Fitting an antibody Fv to a basic helical face of Bacillus HPr

This site on the target, an HPr family phosphocarrier protein from Bacillus, mixes long, positively charged side chains with polar amides and small hydrophobic patches. Arginine and lysine offer both charged tips and greasy stems, so the problem is where a binder should supply charge and where it should supply packing.

Target sequence: MIEKQYTIIASTGFARAATLLVRAACKFHSHVFLLHQKKCVNLKNPPKSLIDVMSLGITPGTHIQIRAEGIDEEQALQTIENQVGRSGFIDSS

Starting Fv: VH: EVQLVQSGAEVKKPGASVKVSCKASGYTFTSYAIHWVRQAPGQGLEWIGGIEPVSDYKFYRRKFQGRVTMTADTSTSTVYMELSSLRSEDTAVYYCARDGDDNNALPYWGQGTLVTVSS VL: DVQVTQSPSSLSASVGDRVTITCRSSESLDLGLVGEELSWYLHKPGKAPQLLIYEASNRASGVPDRFSGSGSGTDFTLTISSLQPEDFATYYCQQSLYRPYTFGQGTKVEIK

Computed backbone of the complex, before any changes:
């Protein structure tokens, strides 16, 4: 199990960021979760995953954690960070 | 401009191995996966698998598991696909392709490499 | 694995015809709020495949507007509004939501 914190960059496109998270998570065998204020959303259950992420009330400047558990957990987190980061939706610093 | 340039055609005997290269340019090599797709004569496109160079993570379609090995050399921005225990049904054109910026489609393709397996 | 199935396997058409190709996925590709990971490719002998449509309905860069994609969930359609001489080729759909990614069997569009 690995987990990393990210900051959502100020953007009107959070639906797009949520989509990128779900798409990236669906590529891997590991279980992948988004954590916000003690709430936990499974990212590998679309279309429910996207609805659940959007229902969390995440706004720009918000901190989130992504948790991955499984045989490809490190690769899942690296891919998520890479894809969502290069699209400009998270700050991983 | 994104370019993928593959190695030249190969002729192999059954039981041999082949290693095809795919040299990438025009983008940050480690930021995108490279996928391999083949087309046998008279057949459709078949996804083989891919590699994520950032993590060195390989993912193969189960039918190729145990016969295919993909590697990435970040110093030369080159991906390799090696297929072993070749059979006549492995005769095909093999393509490398890069995935999209924020989606999983394949917008960029190499020119293809013909591999012929004949006794 | 998620399978995608195209219909028809082949068709004959004339320049100027409207052509429709369908693709059915064995599992829903619905993401809820945004486009599905279903893409369409054009493939000619001796050339690399060319991406036409991504996310079910978005034209790739440089693709003429006579090509359009539609559909959602499990049922998707590629439409060529007025077939041109360069459009005689084989067309493939692909799902890329779940690994392994899978292509349809192809639809060959031939000159009548």
């Amino acid at each position: 199990m690995i987990e990393k914190q990210y900051t959502i960059i100020a953007s009107t496109g959070f639906a797009r960021a949520a989509t990128l998270l779900v798409r990236a998570a669906c590529k891997f065998h590991s279980h992948v979760f988004l954590l916000h204020q003690k709430k936990c959303v499974n990212l590998k259950n679309p279309p429910k995953s996207l609805i659940d992420v959007m229902s969390l009330g995440i706004t720009p400047g918000t901190h989130i954690q992504i948790r991955a558990e499984g045989i490809d957990e490190e690769q899942a987190l690296q891919t998520i960070e890479n894809q969502v980061g290069r699209s400009g939706f998270i700050d991983s610093s | 401009e994104v370019q993928l340039v593959q190695s030249g055609a190969e002729v192999k005997k059954p039981g041999a191995s082949v290693k095809v290269s795919c040299k990438a340019s025009g983008y940050t090599f480690t930021s995108y996966a490279i996928h391999w797709v083949r087309q046998a004569p008279g057949q459709g496109l078949e996804w083989i698998g891919g590699i994520e160079p950032v993590s060195d993570y390989k993912f193969y379609r189960r039918k190729f598991q145990g016969r295919v090995t993909m590697t990435a050399d970040t110093s030369t921005s080159t991906v390799y696909m090696e297929l072993s225990s070749l059979r006549s049904e492995d005769t095909a054109v093999y393509y490398c392709a890069r995935d999209g910026d924020d989606n999983n489609a394949l917008p960029y393709w190499g020119q293809g490499t013909l591999v012929t397996v004949s006794s | 694995d998620v399978q995608v199935t195209q219909s028809p396997s082949s068709l004959s058409a004339s320049v100027g015809d409207r052509v429709t190709i369908t693709c059915r996925s064995s599992e829903s590709l619905d993401l809820g709020l945004v486009g599905e990971e279903l893409s369409w490719y054009l493939h000619k002998p001796g050339k690399a495949p060319q991406l036409l449509i991504y996310e079910a309905s978005n034209r790739a860069s440089g693709v003429p507007d006579r090509f359009s994609g539609s559909g959602s969930g499990t049922d998707f359609t590629l439409t060529i509004s007025s077939l041109q001489p360069e459009d005689f080729a084989t067309y493939y759909c692909q799902q890329s939501l779940y690994r392994p990614y899978t292509f349809g069997q192809g639809t060959k569009v031939e000159i009548k």

All structures and binding outcomes here are computational predictions, with nothing measured. H: and L: mark the binder's heavy and light chains, each numbered sequentially, and target residues have no prefix. Each candidate is built on the best design so far, called the working design.

1. H:G100->R, H:D102->I and L:L97->Y against the target: predicted unfavorable. H:D102 loses the acid that pairs with R16, while an arginine replaces a glycine whose backbone bonds to R86. More positive charge plausibly suits this face poorly, but there is no reliable pose, and the change beside C26 at L:97 cannot be judged separately.

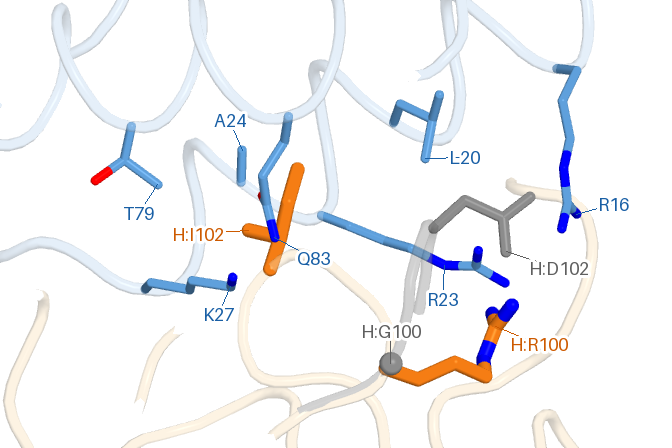
H:D102->I and H:G100->R laid onto the earlier pose near R16, L20 and R23, with old side chains gray, new ones orange and target residues blue. These views use one predicted model apiece and draw its polar contacts as dashes; the text follows the consensus of the predictions, so the two can differ.

2. For H:D102->N alone, predicted affinity is compromised. Besides its salt bridge to R16, the aspartate rests on L20 and bonds to R23 through its backbone. The new placement is uncertain, but asparagine is nearly the same size, which points to the missing charge.

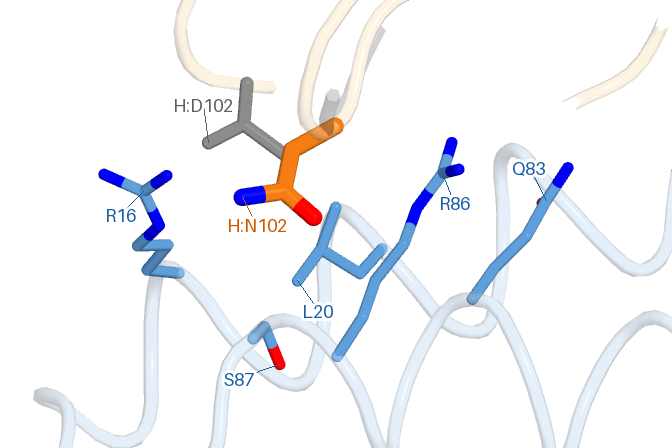
H:D102->N with R16, L20 and R86.

3. H:D99->N, H:N104->P and L:L97->E leave the Fv a weaker predicted binder. H:D99 only grazes K27 and Q83, H:N104 hydrogen-bonds to K27, and L:L97 lies against C26. Losing an acid, constraining the loop or charging a nonpolar contact could each hurt, and no dependable pose tells them apart.

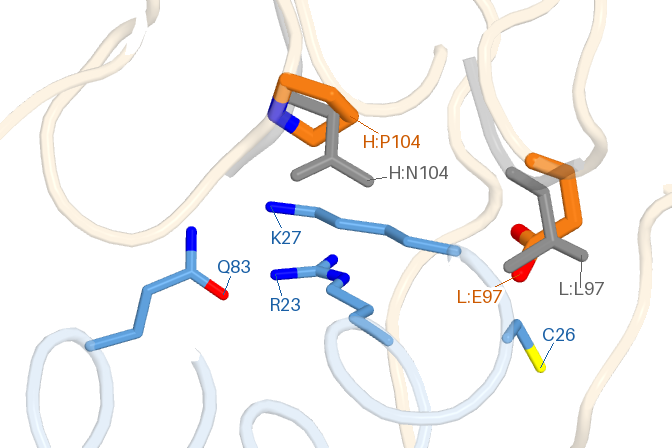
L:L97->E and H:N104->P laid onto the earlier pose near R23, C26 and K27.

4. The Fv with L:L97->Y is predicted to outbind the working design, and takes its place. Leucine packs against C26, whereas tyrosine only brushes R23, C26 and P46. Nearby, L:L33 gains T19 and V22 and L:V34 gains A15, but other contacts disappear, so the explanation is incomplete. The heavy-chain substitutions now look responsible for the result of candidate 1.

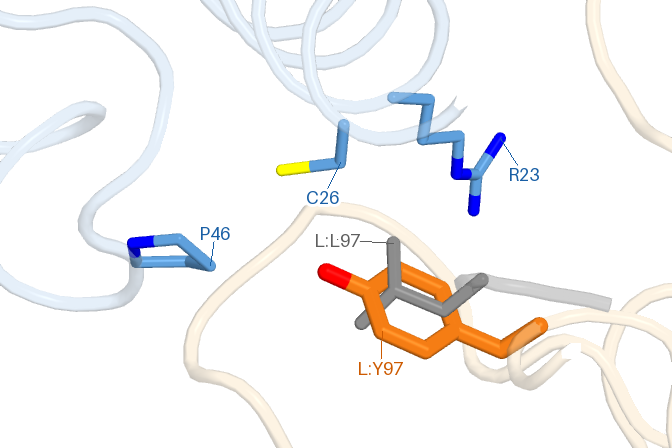
L:L97->Y with R23, C26 and P46.

5. Given H:S31->Q, L:L33->W and L:V34->L, the Fv is expected to bind far worse. The H:S31 backbone bonds to N82 and R86, L:L33 covers T19, V22 and L50, and L:V34 fits against A15 and R16. All three side chains grow, so crowding is plausible, although the candidate cannot be placed with confidence.

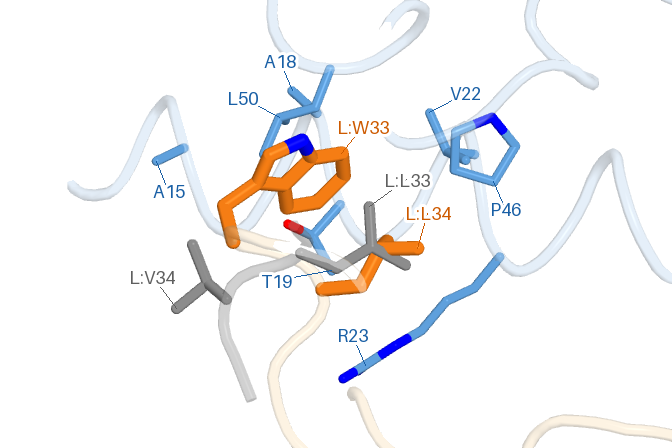
L:V34->L and L:L33->W laid onto the earlier pose near A15, T19, V22 and L50.

6. Modelling suggests that H:N103->L, L:L31->I and L:Y98->R greatly enhance recognition, and all three are kept. Where asparagine hardly reaches R23, H:L103 packs against R23, A24 and Q83 and makes a backbone hydrogen bond to K27. L:I31 turns a glancing contact into packing on V22 and P46, while L:R98 just reaches C26. Better hydrophobic coverage is a reasonable inference, but the pose also shifts, and the credit belongs to the set.

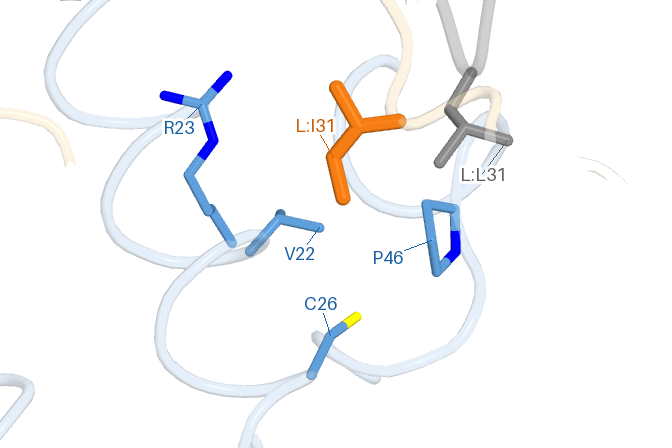
L:L31->I with V22, R23, C26 and P46.

7. H:V54->L against the target: essentially no predicted effect. Valine skims Q78, and the longer leucine lies against Q78 and N82. Extra contact with these polar residues apparently buys little, so valine stays.

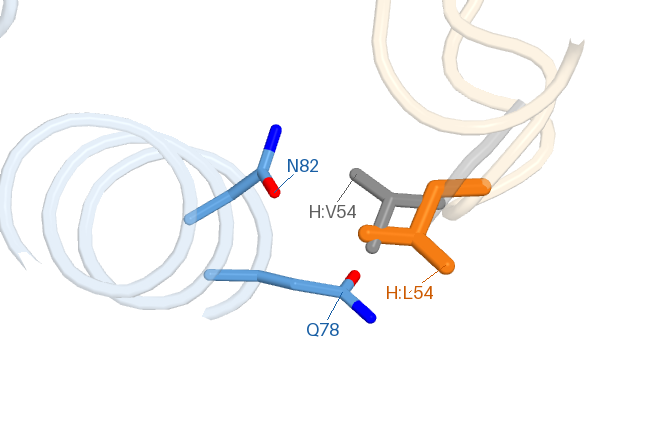
H:V54->L with Q78 and N82.

8. For L:L33->F, L:E37->Q and L:S96->Q, computed affinity is severely compromised. The original residues supply packing on A15 and L50, a salt bridge to R23 and a backbone bond to K27, respectively. No trustworthy pose emerges, so the neutralized acid and the added bulk are both suspects.

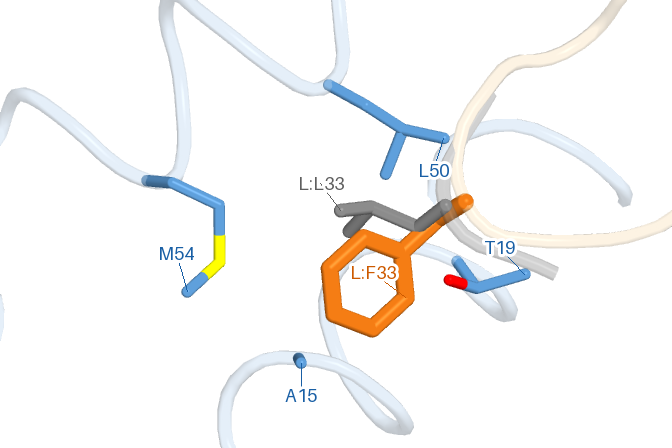
L:L33->F with A15, T19, L50 and M54.

9. H:S31->A, H:Y32->P and H:Y57->S leave a far weaker binder in the prediction. They remove the rings that lie on R86 (H:Y32) and on F28, D72 and Q75 (H:Y57). Proline might also distort the neighboring backbone that bonds to N82 and R86, though the new geometry is unresolved.

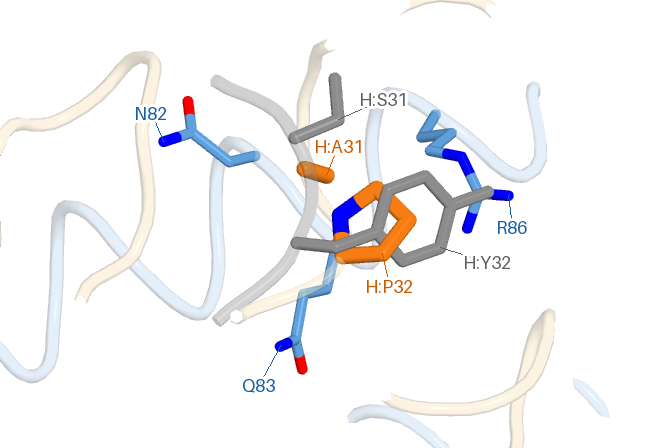
H:S31->A and H:Y32->P with N82, Q83 and R86.

10. The Fv with H:Y57->L, L:I31->Y and L:V34->Y is predicted to underperform the working design badly. L:I31 sits on V22 and P46, and L:V34 on T19, where tyrosines may be too large. Without a credible pose, the lost ring at H:57 cannot be excluded either.

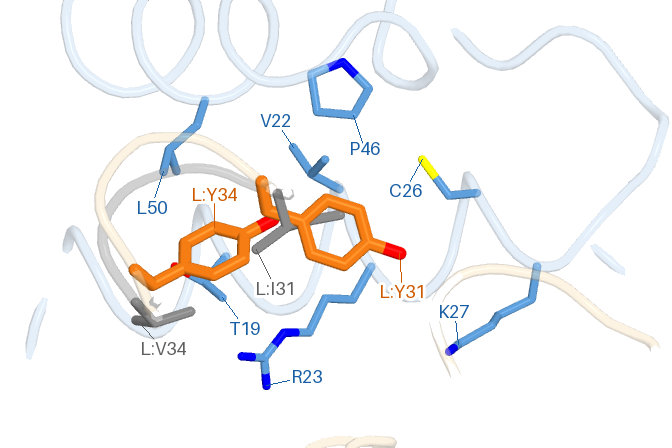
L:I31->Y and L:V34->Y with T19, V22 and P46.

11. Given L:D30->I, the Fv is expected to bind worse. Either residue packs against P47. L:I31 and L:Y97 gain C26 while L:V34 loses T19, a trade that does not clearly explain the result. Giving up negative charge near a basic surface may contribute.

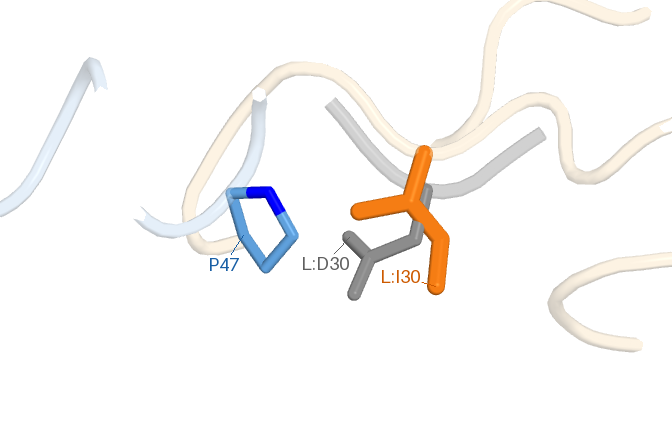
L:D30->I with P47.

12. Modelling suggests that H:G100->S, H:L103->S and L:I31->L strongly hinder recognition. Serine at H:103 gives up the packing on R23, A24 and Q83, leucine at L:31 keeps P46 but loses V22, and H:100 loses its faint touch on R86. The H:D101 backbone bonds to Q83 and R86 also vanish. This undoes much of the packing gained in candidate 6, which supports its importance without separating the positions.

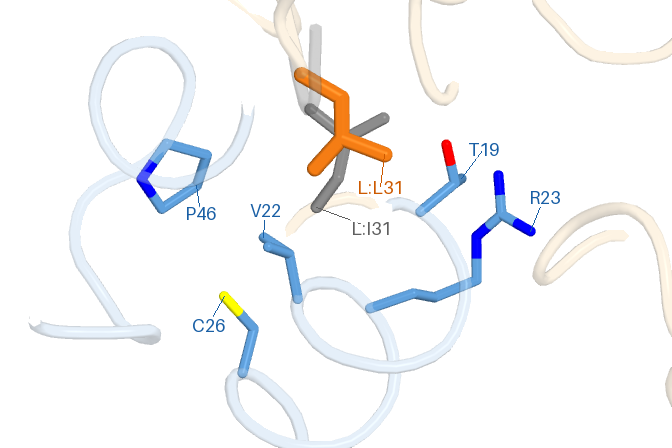
L:I31->L with V22, R23 and P46.

13. H:D102->Y against the target: predicted highly unfavorable. A bulky neutral ring replaces the partner of R16, and no convincing pose results. Together with the asparagine candidate, this argues for a small acid here.

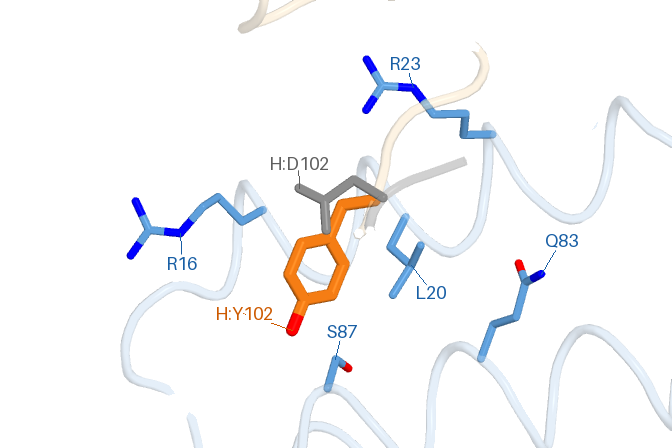
H:D102->Y with R16, L20 and R23.

14. For H:F59->N, L:E37->D and L:R99->Y, predicted affinity is improved, and the set carries forward. L:Y99 keeps the arginine's packing on K27, adds F28 and forms a backbone-to-backbone hydrogen bond with K27. It also removes a positive charge beside that lysine. The shorter L:D37 preserves the R23 salt bridge, and H:N59 lightly touches F28 and Q75 where phenylalanine has no steady contact. The tyrosine is an attractive explanation, but it is not tested alone.

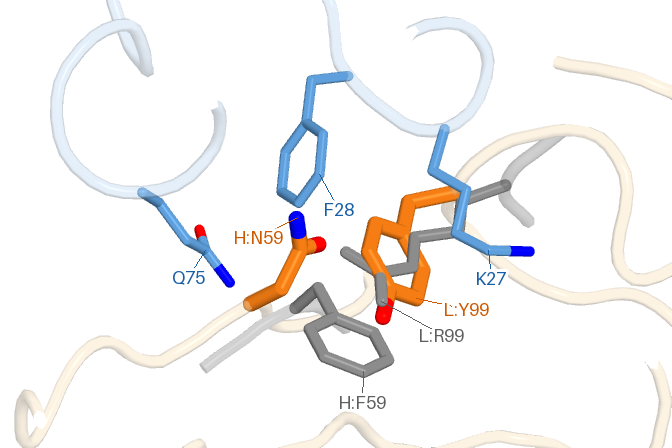
L:R99->Y and H:F59->N with K27, F28 and Q75.

15. H:N104->P leaves the Fv a much weaker predicted binder. Both residues pack against R23, and the damage appears next door, where H:L103 loses A24 along with its packing and backbone bond to K27. Proline's restricted backbone probably keeps the loop from presenting that leucine.

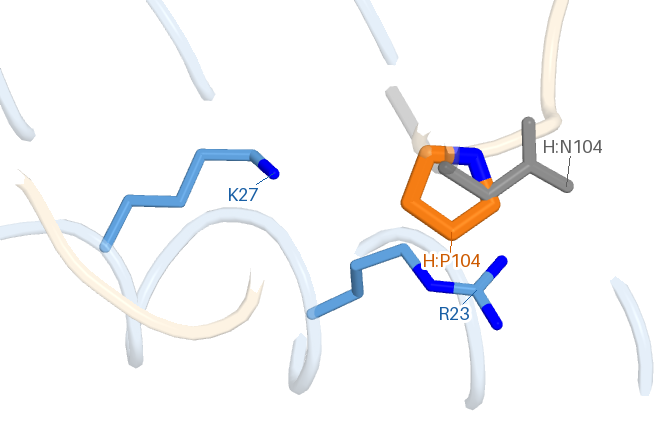
H:N104->P with R23 and K27.

16. The Fv with H:Y57->I is computed to outbind the working design, so the substitution is adopted. Isoleucine retains Q75 and Q78 but surrenders the tyrosine's packing and hydrogen bond with E74. Meanwhile H:E52 and H:S55 gain hydrogen bonds to N82, and H:V54 packs against it. The smaller side chain seems to let the whole loop settle onto the helix.

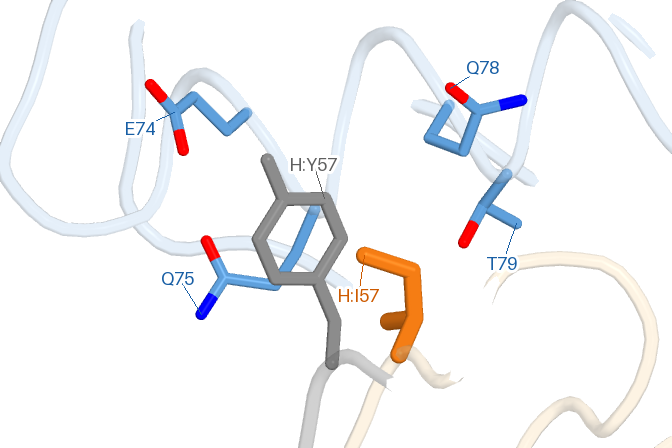
H:Y57->I with E74, Q75, Q78 and T79.

17. Given H:Y32->E, H:S55->Y and L:I31->W, the Fv is expected to bind far worse. Locally all looks acceptable: H:E32 adds a salt bridge to R86, H:Y55 trades a hydrogen bond with N82 for one with E81, and L:W31 still covers V22 and R23. H:V54 does lose N82 and L:D30 loses P47, but the contacts do not account for so large a drop.

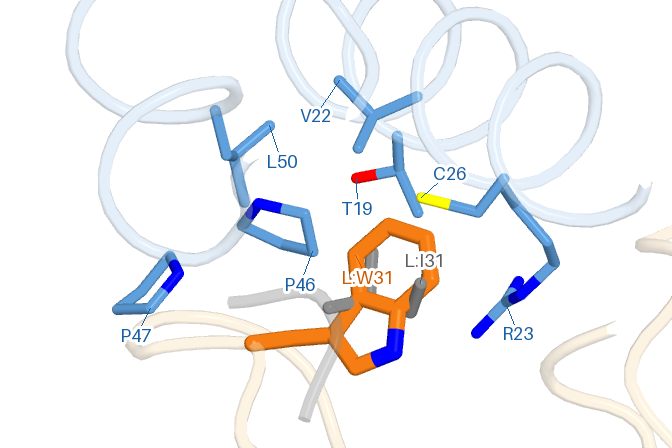
L:I31->W with V22, R23, P46 and P47.

18. Modelling suggests that L:I31->N sharply hinders recognition. Packing on V22 and R23 fades to marginal contact, and T19 passes from L:V34 to L:L33. A polar amide appears to be a poor replacement for a branched hydrocarbon on this patch.

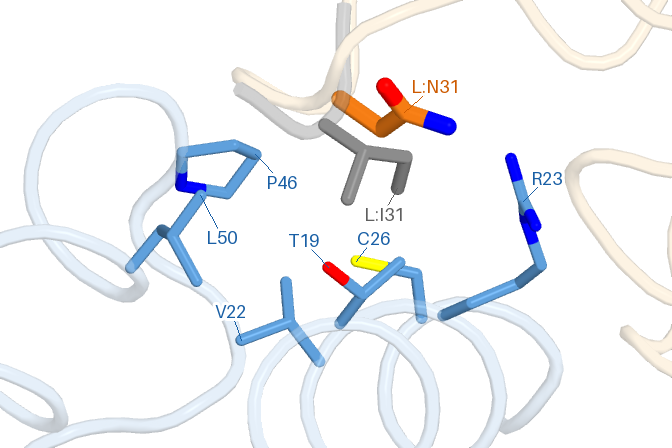
L:I31->N with T19, V22, R23 and P46.

The best design overall is candidate 16, which has a confidently modelled interface and is predicted to bind far better than the start. It carries H:Y57->I, H:F59->N, H:N103->L, L:L31->I, L:E37->D, L:L97->Y, L:Y98->R and L:R99->Y.

Final Fv: VH: EVQLVQSGAEVKKPGASVKVSCKASGYTFTSYAIHWVRQAPGQGLEWIGGIEPVSDIKNYRRKFQGRVTMTADTSTSTVYMELSSLRSEDTAVYYCARDGDDLNALPYWGQGTLVTVSS VL: DVQVTQSPSSLSASVGDRVTITCRSSESLDIGLVGEDLSWYLHKPGKAPQLLIYEASNRASGVPDRFSGSGSGTDFTLTISSLQPEDFATYYCQQSYRYPYTFGQGTKVEIK

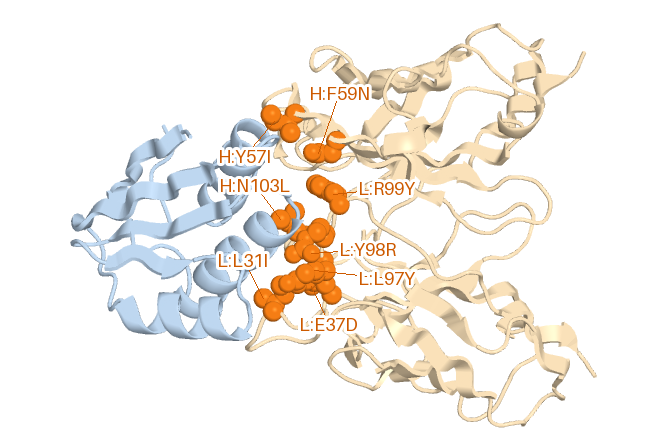
The final complex, with the target pale blue, the binder pale orange and side chains that differ from the start as orange spheres.

For this target, the predictions favor acids at the arginine tips and well-fitted hydrophobic residues beside them. H:D102 pairs with R16, while L:D37 and L:E55 pair with R23. Leucine at H:103 covers R23, A24, K27 and Q83, and isoleucine at L:31 covers V22 and R23. Tyrosines at L:97 and L:99 line the region of C26, K27 and F28. On the other helix, a compact isoleucine at H:57 goes with polar contacts from H:E52 and H:S55 to N82.

The predictions disfavor neutralizing H:D102, putting isoleucine at L:30, asparagine at L:31 or proline at H:104. Larger aromatics at L:31, L:33 and L:34 also look risky, although they appear only in combinations. Since added contacts do not always help, judge each substitution by what happens to the rest of its loop as well.